Mutations in a nanobody designed against ferrous iron transport protein A

The target was bacterial ferrous iron transport protein A: MEGRVVLLNGDMVGVRLNDSSYSVFRMIDQLKQVPVEIGDSFIGSLSTTGPQLLLHCRTQQWVEVRIKLARSQIAAKTKRFIRSSTPRLAH

The starting nanobody, numbered sequentially rather than by an antibody scheme, was: DVQLQASGGGSVQAGGSLRLSCVASQNLSAFFSLGWYRQVPGSQRERVALIYGDIIVLAGSVEGRFTISRDNAKNSIYLQMNNLKPEDSAVYYCRAVSEGIYWGQGTQVTVSS

The predicted pose of the binder on its target:
């Protein structure tokens, strides 16, 4: 499954999937040297919440992530989810 | 909580070998990924090796020279480093990931030419 990056906020990444739904993941691997950019593609299990290992296509690097929001049909909900800065105290 | 204890670093001449060990305070099945990272002063930590389920990922610069393995009975992960080069000199850290990210203490590897 492929997702194209459409939203970024720090370590939070929003991707658009082939079915026009959205997923949001948090990058676990903070040690990457190449920043993620809008328009980048990720390949992997993007529609299942929880831990995943994704391929970042532009760099061909494996990236560990945690899928936080899977296959949301609502673009505004996806944008709000990323922009919230997801406070750590909120769980 | 999760404790990781790394060991096995030291000084070695180029071409030599070292084996790093990391003991976890709980069963390795509690983690979805286990790995080794390294850091030189002034740089970010970089991934050297990762076990994610049945997938093993190695940095290109160490492929063919380094091997990551695990021993579930001993709650341990290992990094076998062969044909060491001066550019492999760094502090090496083991890492485990579950609900959180856990790091071991660093162990220094120094490779002299």
């Amino acid at each position: 499954m492929e997702g194209r990056v459409v939203l970024l906020n720090g370590d939070m990444v929003g991707v658009r999937l082939n079915d026009s739904s959205y997923s949001v993941f948090r990058m676990i691997d903070q040690l990457k040297q190449v920043p993620v950019e809008i328009g980048d593609s990720f390949i992997g299990s993007l529609s299942t919440t929880g831990p995943q290992l994704l391929l970042h296509c532009r760099t061909q690097q494996w990236v560990e992530v945690r899928i936080k929001l899977a296959r949301s049909q609502i673009a505004a909900k996806t944008k709000r989810f990323i922009r919230s800065s997801t406070p750590r105290l909120a769980h | 909580d999760v404790q990781l204890q790394a060991s096995g670093g030291g000084s070695v001449q180029a071409g030599g070998s070292l084996r790093l060990s990391c003991v976890a305070s709980q069963n390795l099945s509690a983690f979805f990924s286990l790995g080794w990272y390294r850091q030189v002063p002034g740089s970010q930590r970089e991934r050297v090796a990762l076990i994610y389920g049945d997938i093993i990922v190695l940095a290109g610069s160490v492929e063919g020279r380094f091997t990551i393995s695990r021993d579930n009975a001993k709650n341990s992960i290992y990094l076998q480093m062969n044909n060491l080069k001066p550019e492999d000199s760094a502090v090496y850290y083991c890492r485990a990931v579950s609900e959180g990210i856990y790091w071991g203490q660093g162990t220094q590897v120094t490779v002299s030419s």

All structures and binding effects described here were computed and should not be taken as experimental findings.

The first design put phenylalanine in place of the binder's Ser33 (CDR1), which hydrogen-bonded to target Glu64, and aspartate in place of Glu99 (CDR3), which grazed target Arg66. With this pair, predicted binding improved, and the design became the current lead. Phe33 lay against target Ile28, Pro51, Gln52, Leu53 and Glu64, while Asp99 still only grazed Arg66. The ring probably covered a partly nonpolar patch too broad for serine, although neither mutation was tested alone.

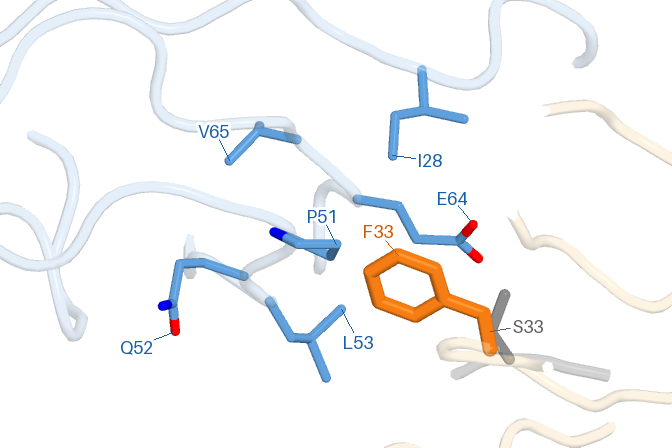
Phenylalanine (orange) in place of Ser33 (gray), with target residues in blue, including Ile28, Pro51, Leu53 and Glu64. The close-ups each come from a single predicted structure, whose polar contacts are dashed; some don't hold up in repeat predictions, and the text doesn't count them.

Next came isoleucine in place of Tyr52 (CDR2), which rested on target Pro51, Gln52 and Leu53 and hydrogen-bonded to Gln52 and the Pro51 backbone. Against the current lead, this was predicted to leave a far poorer binder. No reliable binding arrangement emerged. A short, branched side chain may have been unable to cover the strand as the flat ring had.

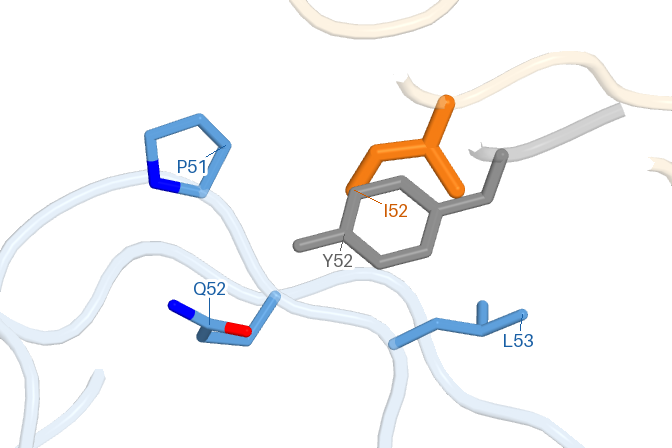
Isoleucine in place of Tyr52, beside target Pro51, Gln52 and Leu53.

Glutamine in place of the same Tyr52 was expected to weaken binding. It only brushed target Pro51, Gln52 and Leu53, and the binder also lost the contact of Phe33 with target Ile28 and a salt bridge from Arg47 to target Glu64. Hydrogen-bonding capacity apparently could not substitute for an aromatic surface.

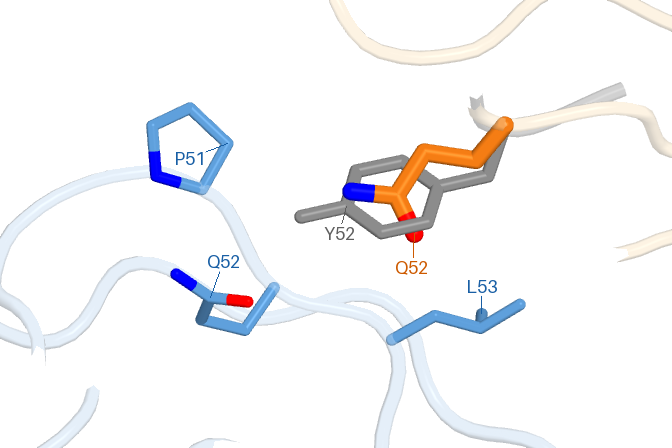
Glutamine in place of Tyr52, beside target Pro51, Gln52 and Leu53.

Proline was then tried in place of Phe33, which spanned the target patch from Ile28 to Leu53. In the current lead, this seemed highly unfavorable to predicted binding. Proline retained only the contact with Glu64, and the binder's Tyr52 lost its hold on target Pro51. New contacts elsewhere evidently did not compensate for leaving the patch uncovered.

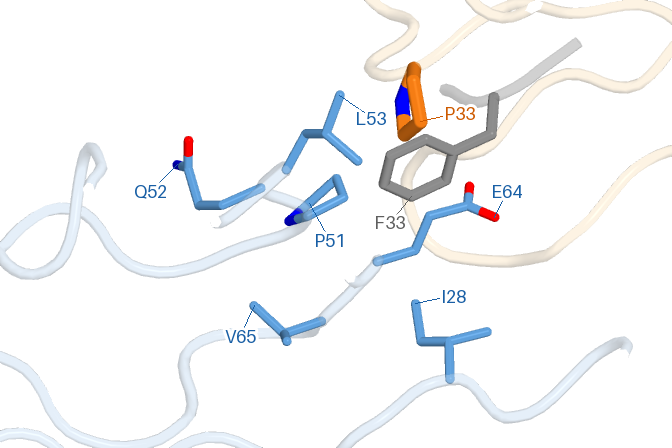
Proline in place of Phe33, near target Ile28, Pro51, Leu53 and Glu64.

Another design combined lysine in place of Phe33 with glutamine in place of Ile101 (CDR3), both of which had touched target Ile28. This variant was a much weaker predicted binder than the current lead, and its placement on the target was uncertain. Both mutations brought polar groups to a nonpolar contact, so either could have been responsible.

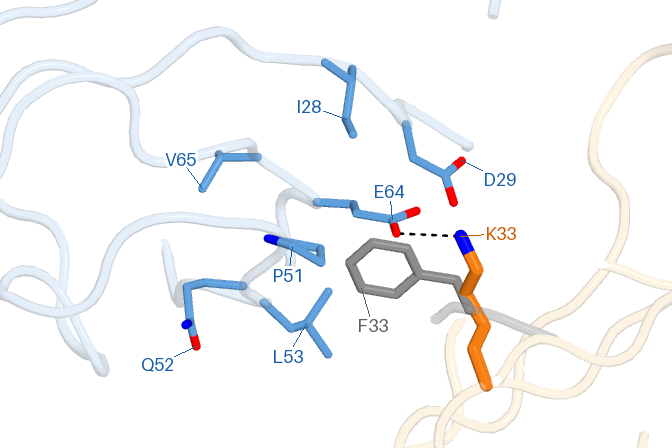
Lysine in place of Phe33, near target Ile28, Asp29, Leu53 and Glu64.

Leucine in place of Phe33 was paired with phenylalanine in place of Tyr52, altering both rings that met target Pro51, Gln52 and Leu53. Here, predicted binding became much worse, and no dependable complex was obtained. Leucine may have been too small for the patch despite being hydrophobic, but its effect could not be separated from removal of the tyrosine hydroxyl.

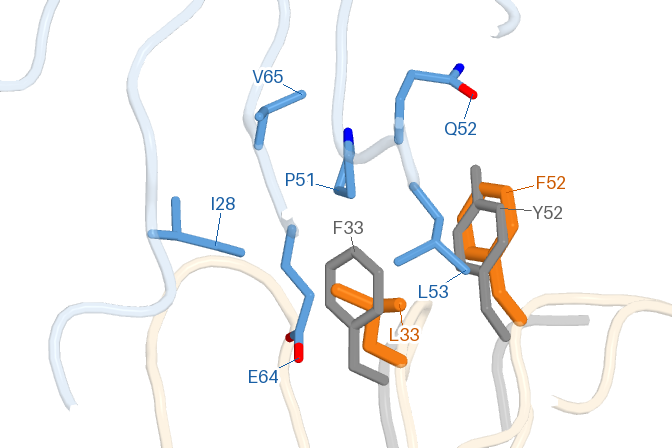
Leucine in place of Phe33 and phenylalanine in place of Tyr52, near target Ile28, Pro51, Gln52 and Leu53.

Tryptophan in place of Tyr52, on the Pro51 strand of the target, was combined with lysine in place of Arg95 (CDR3), which formed salt bridges with target Asp29 and Glu64. Against the current lead, the pair was predicted to give a far poorer binder. The binding geometry could not be assigned with confidence. Tryptophan may have been too bulky, or lysine less able than arginine's broad guanidinium group to bridge both acids.

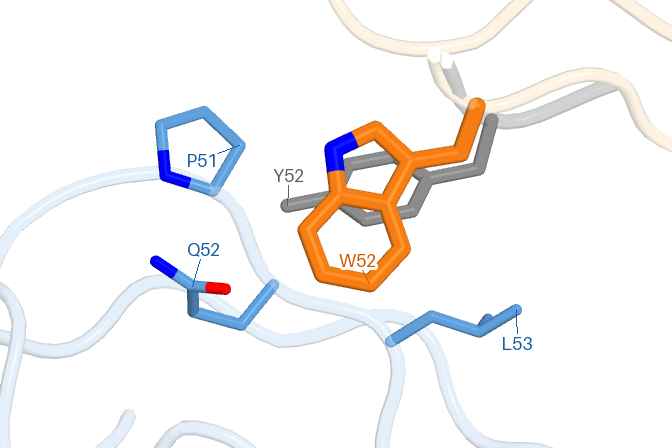
Tryptophan in place of Tyr52, beside target Pro51, Gln52 and Leu53.

Tryptophan in place of Phe32 (CDR1), which leaned on target Pro51, was expected to improve binding, and this design became the current lead. Trp32 kept that contact and also reached target Arg66, although the backbone of the binder's Ser98 lost its hydrogen bond to that arginine. The larger ring plausibly spanned the gap between the two target residues, and indoles often pack well against both proline and arginine.

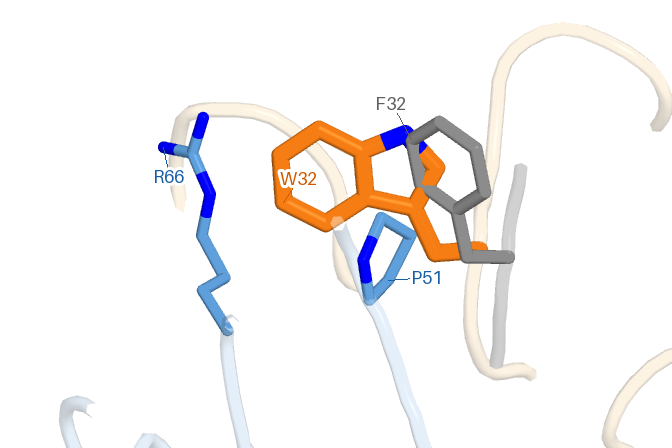
Tryptophan in place of Phe32, with target Pro51 and Arg66.

The following design placed phenylalanine at Tyr52, with its packing and hydrogen bonds along the Pro51 strand, and arginine in place of Gly53 (CDR2), which had no consistent target contact. The pair appeared favorable to predicted binding and was carried forward in the current lead. Phe52 lost the hydrogen bonds but still covered target Pro51, Gln52 and Leu53. Arg53 skimmed Pro51 and Gln52, and the binder's Leu50 gained contact with target Glu64. Neither mutation could be credited alone, but the hydroxyl seemed dispensable, which pointed to Leu33 as the likelier problem in the earlier Phe52 design.

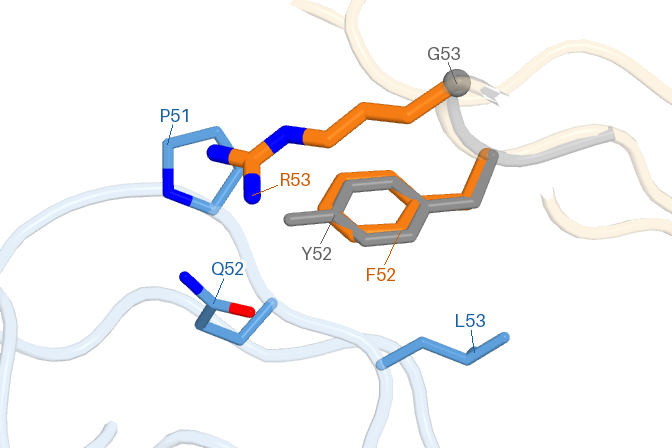
Phenylalanine in place of Tyr52 and arginine in place of Gly53, beside target Pro51, Gln52 and Leu53.

Lysine was introduced in place of Ile56 (CDR2), which made no lasting contact with the target. This variant was about equal to the current lead in predicted binding and was not retained. Lysine also stayed clear of the target, which probably explained the tolerance, although the binder's Val97 lost contact with target Ile28.

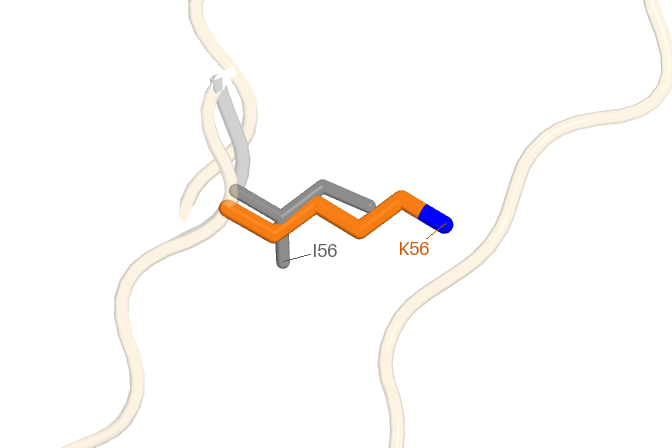
Lysine in place of Ile56, with no target residue near enough to be drawn.

Aspartate in place of Phe33, on the Ile28 and Leu53 patch, was combined with glycine in place of Leu50 (CDR2), which contacted target Leu53 and Glu64. With these mutations, predicted binding fell sharply, and no credible docked arrangement remained. Together they removed much nonpolar surface and probably set a negative charge beside Glu64.

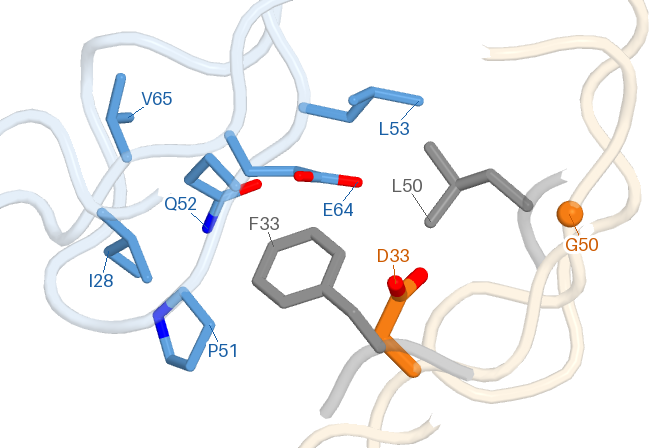
Aspartate in place of Phe33 and glycine in place of Leu50, near target Ile28, Pro51, Leu53 and Glu64.

Phenylalanine in place of that same Leu50 accompanied serine in place of Asp99, which in the current lead formed a salt bridge with target Arg66. The pair was predicted to leave a far poorer binder. Phe50 touched target Leu53 but not Glu64, Ser99 made no steady contact, and Phe33 came away from target Gln52 and Leu53. Crowding by the added ring and loss of the salt bridge may both have contributed.

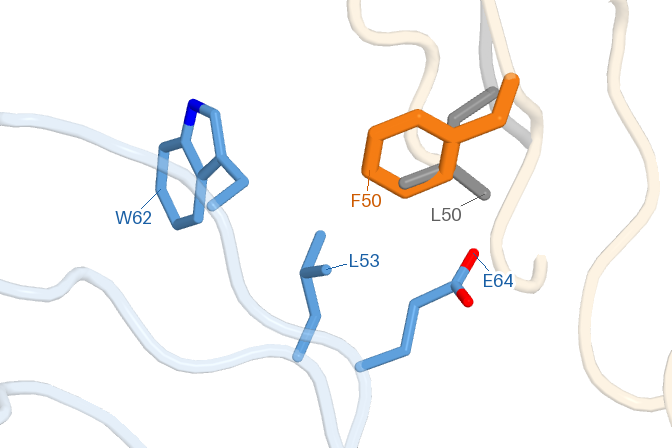
Phenylalanine in place of Leu50, near target Leu53, Trp62 and Glu64.

Glycine in place of Phe33 and tyrosine in place of Phe52 again changed both rings over target Pro51, Gln52 and Leu53. This was expected to weaken binding greatly. Tyr52 kept its packing and hydrogen-bonded to the target backbone, but Gly33 made only faint contact with Glu64. Since earlier leads had carried Tyr52, the missing ring at position 33 was the likelier cause.

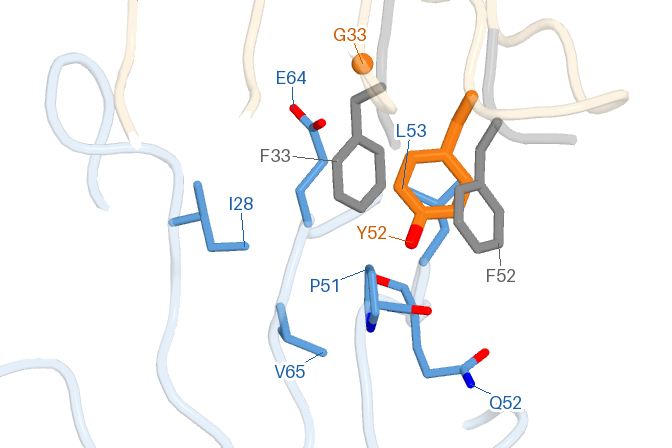
Tyrosine in place of Phe52 and glycine in place of Phe33, near target Ile28, Pro51, Gln52, Leu53 and Glu64.

Valine in place of Arg53, which lightly touched target Pro51 and Gln52, was paired with alanine in place of Val57 (CDR2), which sat against target Trp62. In the current lead, these seemed strongly unfavorable to predicted binding. Val53 had no steady contact, whereas Ala57 still met Trp62. The contacts did not explain so large an effect, though alanine may have covered less of the indole, or valine may have strained the loop.

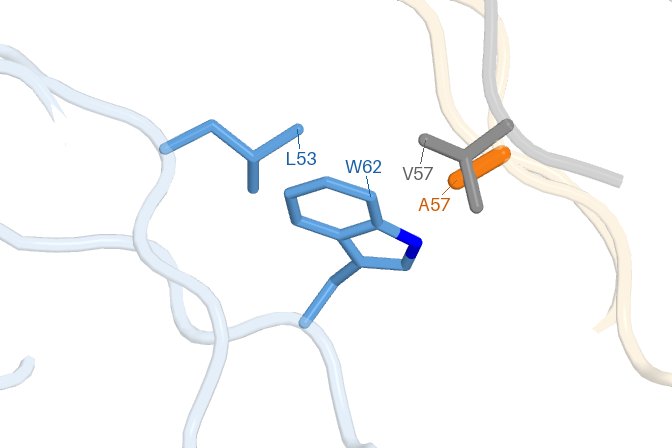
Alanine in place of Val57, near target Leu53 and Trp62.

Aspartate in place of Phe33, over the nonpolar patch, was also tested with glutamine in place of Ile101, which lay against target Ile28 and Asp29. This variant was a far weaker predicted binder than the current lead and had no well-defined position on the target. As with the lysine and glutamine pair, polar groups seemed poorly suited to the surface around Ile28.

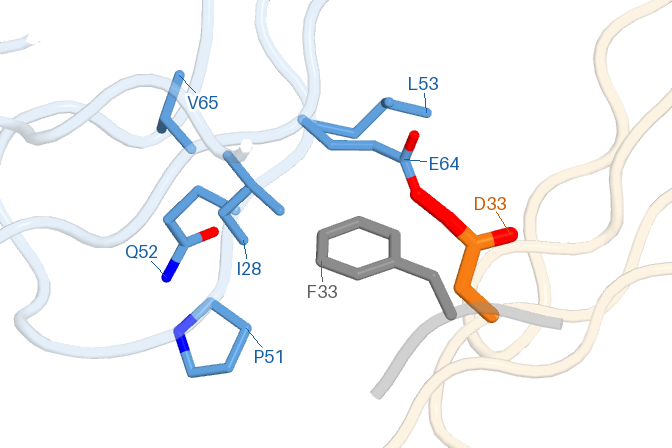
Aspartate in place of Phe33, near target Ile28, Pro51, Leu53 and Glu64.

Methionine in place of Arg53, at the edge of target Pro51 and Gln52, was combined with glycine in place of Asp99, the partner of target Arg66. For this design, predicted binding got worse. Neither new residue held a target contact, and the binder's Val97 left target Ile28. Loss of the salt bridge was a plausible cause, although the effect of removing Arg53 could not be separated from it.

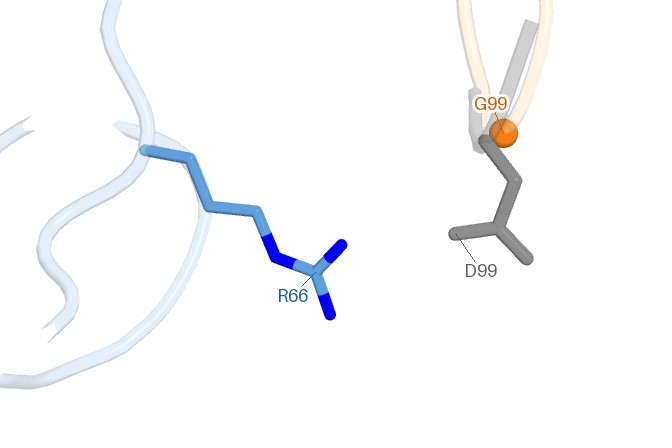
Glycine in place of Asp99, near target Arg66.

The best design overall carried Trp32, Phe33, Phe52, Arg53 and Asp99. It had a confidently modelled interface and was predicted to bind far better than the starting nanobody.

Its sequence was: DVQLQASGGGSVQAGGSLRLSCVASQNLSAFWFLGWYRQVPGSQRERVALIFRDIIVLAGSVEGRFTISRDNAKNSIYLQMNNLKPEDSAVYYCRAVSDGIYWGQGTQVTVSS

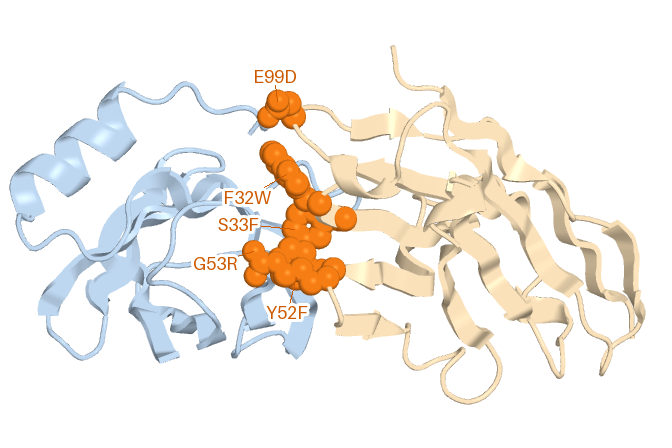
The whole final complex, with the target in pale blue, the binder in pale orange and side chains that differ from the start as orange spheres.

For this target, the predictions favored aromatic cover over the strand bearing Pro51, Gln52 and Leu53. The binder was best served by phenylalanine at 33, which also reached target Ile28 and Glu64, phenylalanine or tyrosine at 52, and tryptophan at 32, between target Pro51 and Arg66. Around these rings, the favored design kept aliphatic residues: Leu50 on target Leu53, Val57 on Trp62, and Val97 and Ile101 on Ile28. Its framework residues Tyr37, Arg45 and Trp103 met target Leu31, and Arg47 hydrogen-bonded to the Trp62 backbone. Complementary charges completed the interface, with binder Arg95 facing target Glu64 and Asp99 facing Arg66, while Arg53 played an uncertain role.

The predictions disfavored replacing Phe33 and putting nonaromatic residues at 52. Less certainly, because these mutations came in pairs, they disfavored resizing Leu50, shrinking Val57, making position 101 polar, shortening Arg95 or removing the acid at 99.